# An antibody Fv against ribosomal protein L17

The target was 50S ribosomal protein L17 from an Elusimicrobiota bacterium.

Target sequence: MIKTYARRKLGVRPAHRRMMLRQLATHLVQHERITTTTPRAKELKAYVERMISTLKNLDNPALLARATSRWLAPNGLKAEKKFRDTVLPRYKARNGGYLRVLALPPRFCDQAKLSRIEFLS

Starting Fv, with heavy chain (HC) and light chain (LC) each numbered sequentially: VH: EVQLLESGPELVRLGASVKVSCKASGYNIAEYAMYWVKQSHGKSLEWIGYIYLKLDIISYNQKFKGKATLTVDKSSSTAFMHLNSLTSEDSAVYYCARGGVEPGKGKPRAYWGQGTSVTVSS VL: DIVMTQAAPSVPVTPGESVSISCRSSKSLLDYDGDSQLYWFLQRPGQSPQLLIYRASNRASGVPDRFSGSGSGTAFTLRISKVEAEDVGVYYCMQDLEDPSTFGGGTKLDVK

The predicted pose of the binder on its target:
Amino acid sequence: MIKTYARRKLGVRPAHRRMMLRQLATHLVQHERITTTTPRAKELKAYVERMISTLKNLDNPALLARATSRWLAPNGLKAEKKFRDTVLPRYKARNGGYLRVLALPPRFCDQAKLSRIEFLS
Amino acid sequence: EVQLLESGPELVRLGASVKVSCKASGYNIAEYAMYWVKQSHGKSLEWIGYIYLKLDIISYNQKFKGKATLTVDKSSSTAFMHLNSLTSEDSAVYYCARGGVEPGKGKPRAYWGQGTSVTVSS
Amino acid sequence: DIVMTQAAPSVPVTPGESVSISCRSSKSLLDYDGDSQLYWFLQRPGQSPQLLIYRASNRASGVPDRFSGSGSGTAFTLRISKVEAEDVGVYYCMQDLEDPSTFGGGTKLDVK
């Protein structure tokens, strides 16, 4: 195994990728299911499942609100509220298995590999 | 070369059923989703749904759930759309279509059947 | 469902002139990856639809340079420069952002 830890000049790539995940997570929370490219859907699944596992037992409302905002996009106040009030309670008693990724056919007219990512009920 | 050949025109009675076929040649029908589209006379196009054997997915536009049933016979390389309980609103031209890009090809293009006219008479 | 609107049901044009066809959507067609999922089709008389433009601005295989697409979000334009007699037909915009995909009502190009 060869691990390559390339230092990132100016840190732009990791920050851009993190902001992408925050945006996608915000959309996922708001809509309960979204479509994106298969690689992004798989990465988003890991990201949001970690978010849920980290936050689901945090009972202090002010601490939970602050922690939630770090995982979602800065302008995602509706999604933050929905996450705290609807999504987290759904999974309080469950350990893992919050999301699924379903492969989709490519869009009719192009070649992007697509997946739907959605919360399990 | 990819071709989609649909069955011929159908004249059917109110309340009856019809099955439209779409024979695919030039590719493996299981590798691409087959879409179905309705076009009523003088009106726009509506997606009915698609069937995608590679992922074992059948998806319907909610408007057509219970009206249309999509199947594929791999051995004959033929897709089918079954319409039940026909009314005058079902009179239309029906297209099958395959999208996507051939492996190793450049820009996307879509392949369409020639259309099947279904006329529902009283 | 996303409603696609083509306000002009027909546009008269003289061969050699340029024309623009407009399309609007009821919500942004920007996908979560930053692409506008808007497509243009031509249906010539008696024929099946033909893909012209994918993802708002990219010409499909075999489509002449005189066809171009522009726009983003909720407002889109198909431009045809130097219209030819073979360009006659109905032009449809279509969104493929959300199931079910939906088409506009069409704009007939009426070549004089």

All structures and binding effects described here were predicted by computer, and none was measured.

## CDR-H2 and the stretch around target Pro105

The starting design served as the first reference. HC L55V shortened a leucine that lay against target Ala103 and Leu104. Predicted binding was weaker, and the variant could not be placed on the target with confidence. Valine branches closer to the backbone and may have lacked the reach for this patch.

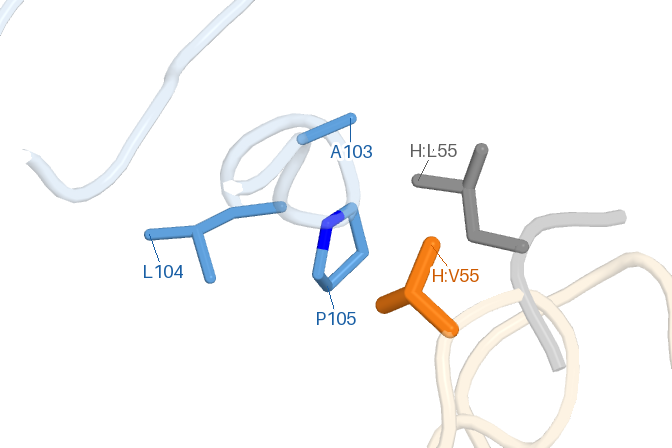
HC L55V beside target Ala103, Leu104 and Pro105, with the old side chain in gray, the new one in orange and target residues in blue. Throughout, dashed lines are the polar contacts of just the one model drawn; the text goes by what most predictions agree on, which may be fewer bonds.

The next variant combined HC Y52I and HC I57D. Tyr52 had rested on target Pro105, while Ile57 only grazed target residues 103 to 105. The pair ranked worse and gave no reliable model of the complex. Losing an aromatic ring against proline and bringing a charge near a nonpolar patch could each be costly, but their effects could not be separated.

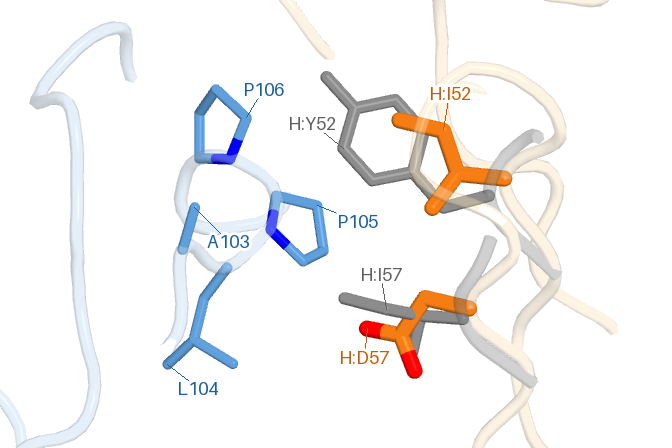
HC Y52I and I57D, overlaid on the reference pose, with target Ala103, Leu104, Pro105 and Pro106.

## CDR-L1 and CDR-H3

LC D33Y replaced an aspartate that hydrogen-bonded to target Thr36 and lay against target Arg40, forming a salt bridge with it. The mutation was predicted to impair binding, and the position of the Fv became uncertain. A bulky, neutral tyrosine cannot pair with arginine as a carboxylate does, which probably accounted for the loss.

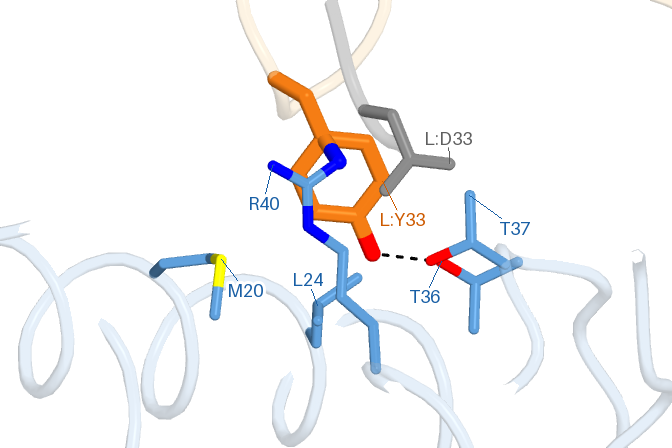
LC D33Y with target Met20, Leu24, Thr36, Thr37 and Arg40.

HC A110V enlarged an alanine in CDR-H3 that touched target Phe108. Predicted binding was much stronger, and this variant became the reference. Val110 reached both Phe108 and Cys109 of the target, and the surrounding contacts shifted. The backbone hydrogen bond of HC Gly100 moved from target Phe108 to Cys109, HC Tyr32 met target Gln111, and HC Ile57 met target Pro105. Meanwhile, HC Leu55 left target Leu104 and HC Val101 left target Gln111. The two added methyl groups probably filled spare room beside the target's nonpolar side chains and let its loop settle differently.

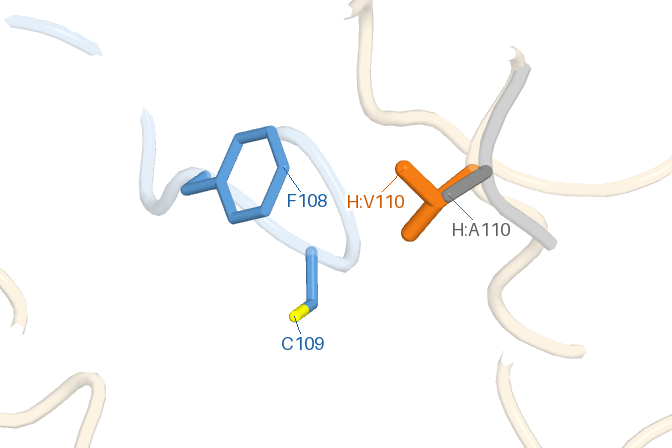
HC A110V with target Phe108 and Cys109, the earlier binder overlaid on the new pose.

LC D33Y was then tested in the Val110 background, where Asp33 still engaged target Thr36 and Arg40. This variant ranked far worse than the reference, again without a dependable pose. The added packing in CDR-H3 apparently could not make up for replacing this polar anchor.

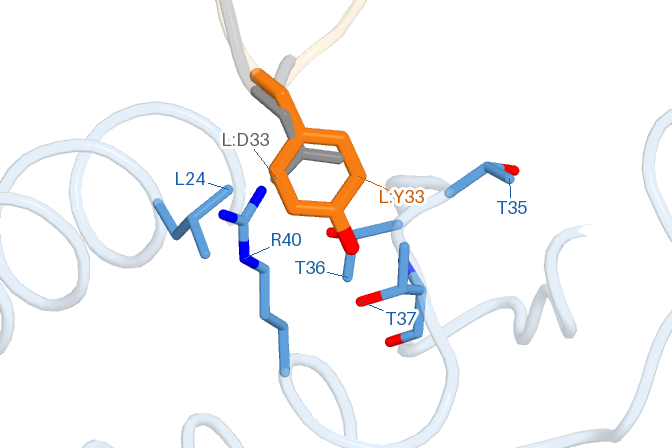
LC D33Y, overlaid on the reference pose, with target Leu24, Thr35, Thr36, Thr37 and Arg40.

HC G100A and LC Y32Q were introduced together. The glycine had made its backbone hydrogen bond to target Cys109, and the tyrosine had lain across target His27, His31 and Ile34. The result was a much poorer predicted binder. Ala100 had no persistent contact, and Gln32 merely brushed target Leu24 and His27. HC Val110 also lost target Cys109, and HC Tyr32 lost target Gln111. Contacts gained elsewhere, including a hydrogen bond from LC Gln37 to target Asp110, did not compensate. Either a displaced CDR-H3 backbone or the missing aromatic surface could have been responsible, or both.

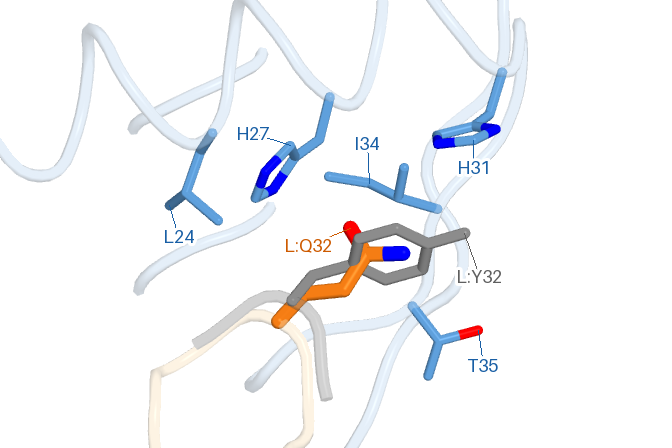
LC Y32Q with target Leu24, His27, His31, Ile34 and Thr35.

## Around target Phe108, Cys109 and Gln111

HC Y32L changed the CDR-H1 tyrosine that rested against target Gln111. Predicted binding improved, and the mutation was carried forward alongside HC A110V. Leu32 kept the contact, and the backbone of HC Gly99 gained a hydrogen bond to the same glutamine. The smaller side chain may have allowed Gln111 to approach the binder's main chain more closely.

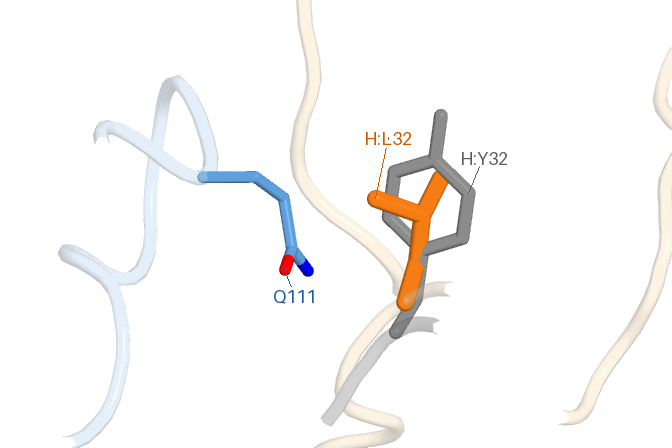
HC Y32L beside target Gln111.

LC Y39I altered a tyrosine in contact with target Cys109. The variant ranked about the same, so the reference was retained. Ile39 still touched Cys109, and HC Pro108 and LC Leu51 now did too. However, LC Phe41 lost its contact with that cysteine, and the salt bridge between LC Arg55 and target Asp110 disappeared. These gains and losses may have cancelled, with either side chain offering Cys109 an adequate nonpolar surface.

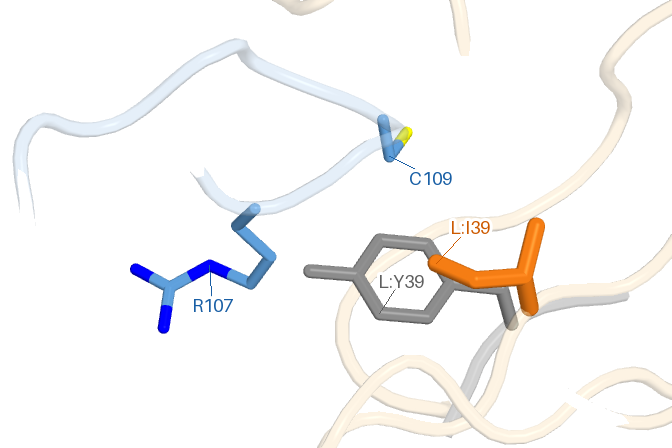
LC Y39I with target Arg107 and Cys109.

HC Y35R replaced a tyrosine that both packed against target Phe108 and hydrogen-bonded to the backbone of target Pro106. This variant was a poorer predicted binder and was set aside. Arg35 still touched Phe108, but the hydrogen bond was gone. A rigid phenol probably suited both tasks better than a flexible, charged side chain, which is costly to bury beside phenylalanine.

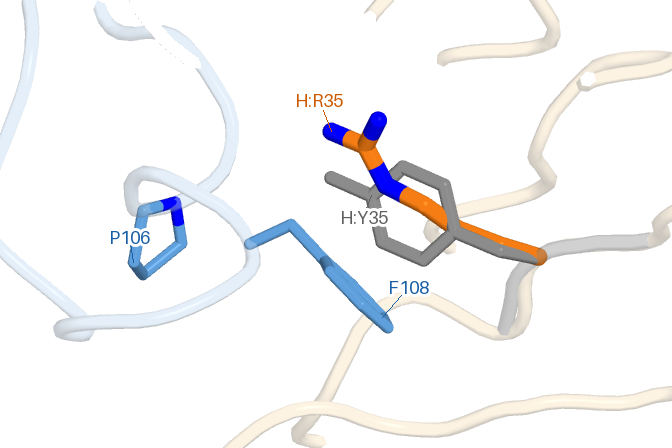
HC Y35R with target Pro106 and Phe108, the earlier binder overlaid on the new pose.

HC G100E placed an acidic side chain on the glycine whose backbone bonded to target Cys109. Predicted binding was far weaker. Glu100 lacked that bond and made only glancing contact with target Gln111, which also lost its packing with HC Leu32 and a hydrogen bond to the backbone of HC Ala33. HC Val101 regained Gln111, and small gains appeared elsewhere, but these were not enough. The close approach of the two backbones seemed to leave little room for a side chain, and the negative charge of nearby target Asp110 may have added to the penalty.

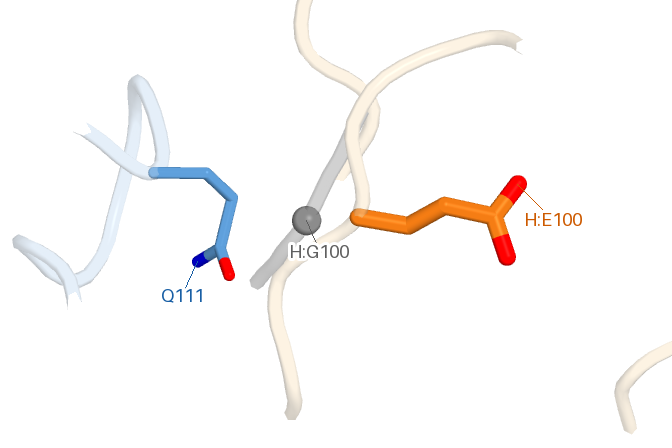
HC G100E with target Gln111, the earlier binder overlaid on the new pose.

## The light-chain loops, CDR-H1 and CDR-H3

LC Y32G removed the ring that covered target His27, His31 and Ile34. The variant ranked much worse. Gly32 made backbone hydrogen bonds to target His27 and Thr35, but the side-chain packing was lost. This single mutation suggested that the broad surface of tyrosine was worth more here than the new hydrogen bonds, in keeping with the earlier variant that carried glutamine at this position.

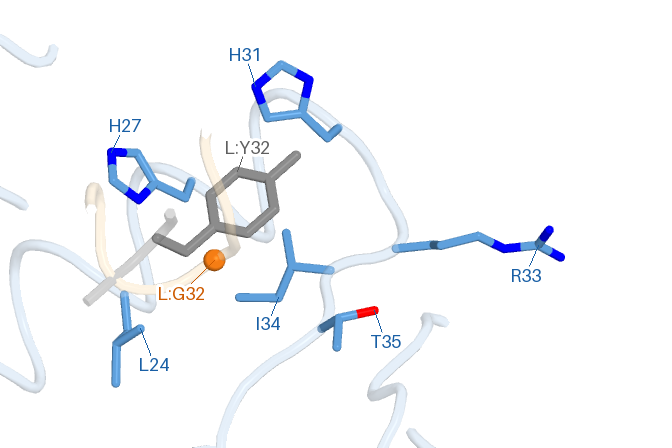
LC Y32G with target Leu24, His27, His31, Arg33, Ile34 and Thr35.

LC D99Q and LC S101N changed CDR-L3 at two points. Asp99 had no lasting contact with the target, and Ser101 only skimmed target Phe108. Together the mutations were predicted to improve binding, and both entered the reference. Gln99 packed against target Pro105, while Asn101 remained at the fringe of Phe108. A longer, neutral side chain plausibly suited the proline surface better than aspartate, although neither mutation was tested alone and the gain could be credited only to the pair.

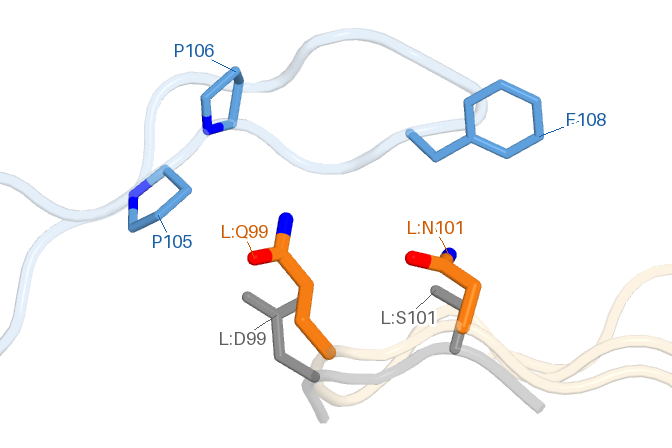
LC D99Q and S101N with target Pro105, Pro106 and Phe108.

HC E31D shortened a CDR-H1 glutamate that had no regular partner on the target. Predicted binding was essentially unchanged, and the reference kept its glutamate. Asp31 likewise made no steady contact, as might be expected of an exchange that preserved charge outside the contact surface.

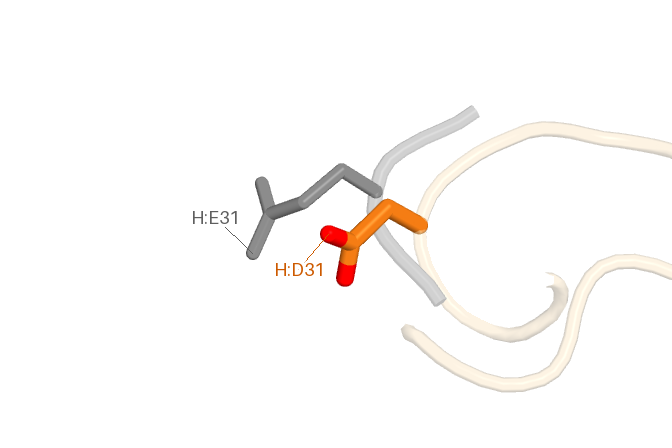
HC E31D, with no target residue near enough to be drawn.

HC G100R put a long, basic side chain on the glycine that paired with the backbone of target Cys109. The variant ranked worse and was not kept. Arg100 preserved the backbone hydrogen bond, so the contacts did not explain the decline. The penalty was milder than with glutamate, but every variant that replaced this glycine lost ground, suggesting that the loop benefited from its small size or conformational freedom.

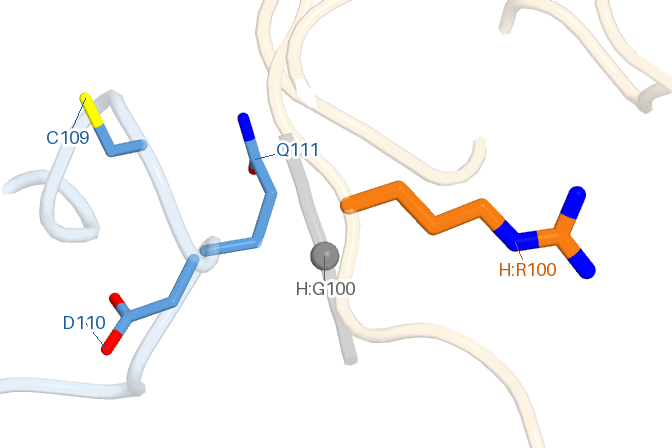
HC G100R with target Cys109, Asp110 and Gln111.

## The interface as a whole

The best design carried HC Y32L, HC A110V, LC D99Q and LC S101N. It ranked far better than the starting Fv, and its interface was modelled with confidence.

Final sequence: VH: EVQLLESGPELVRLGASVKVSCKASGYNIAELAMYWVKQSHGKSLEWIGYIYLKLDIISYNQKFKGKATLTVDKSSSTAFMHLNSLTSEDSAVYYCARGGVEPGKGKPRVYWGQGTSVTVSS VL: DIVMTQAAPSVPVTPGESVSISCRSSKSLLDYDGDSQLYWFLQRPGQSPQLLIYRASNRASGVPDRFSGSGSGTAFTLRISKVEAEDVGVYYCMQDLEQPNTFGGGTKLDVK

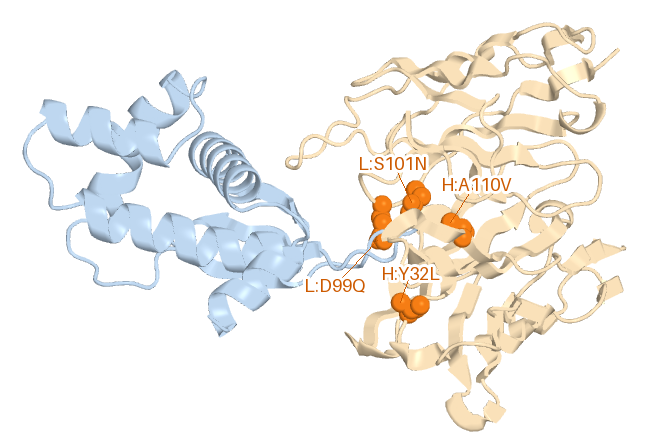
The final complex, with the target in pale blue, the binder in pale orange and side chains that differ from the start as orange spheres.

The predictions favored a binder that closely enclosed the target loop from Pro105 to Gln111. Target Phe108 and Cys109 were best served by snug nonpolar packing, with valine preferred to alanine at HC 110 and either tyrosine or isoleucine accepted at LC 39. Tyrosine at HC 35 supplied both a ring and a hydrogen bond, and glycine at HC 100 paired with the target backbone. Leucine was preferred at HC 32, beside target Gln111. Near target Pro105, LC Gln99 and Asn101 were favored as a pair.

At a second patch, the predictions favored an aromatic side chain at LC 32, against target His27, His31 and Ile34, and a small acidic one at LC 33, facing target Thr36 and Arg40. They argued against stripping away that ring, exchanging that carboxylate for tyrosine, adding a side chain at HC 100 or placing arginine at HC 35. In CDR-H2, tested only in the starting design, they also disfavored shortening HC Leu55 or combining HC Y52I with I57D.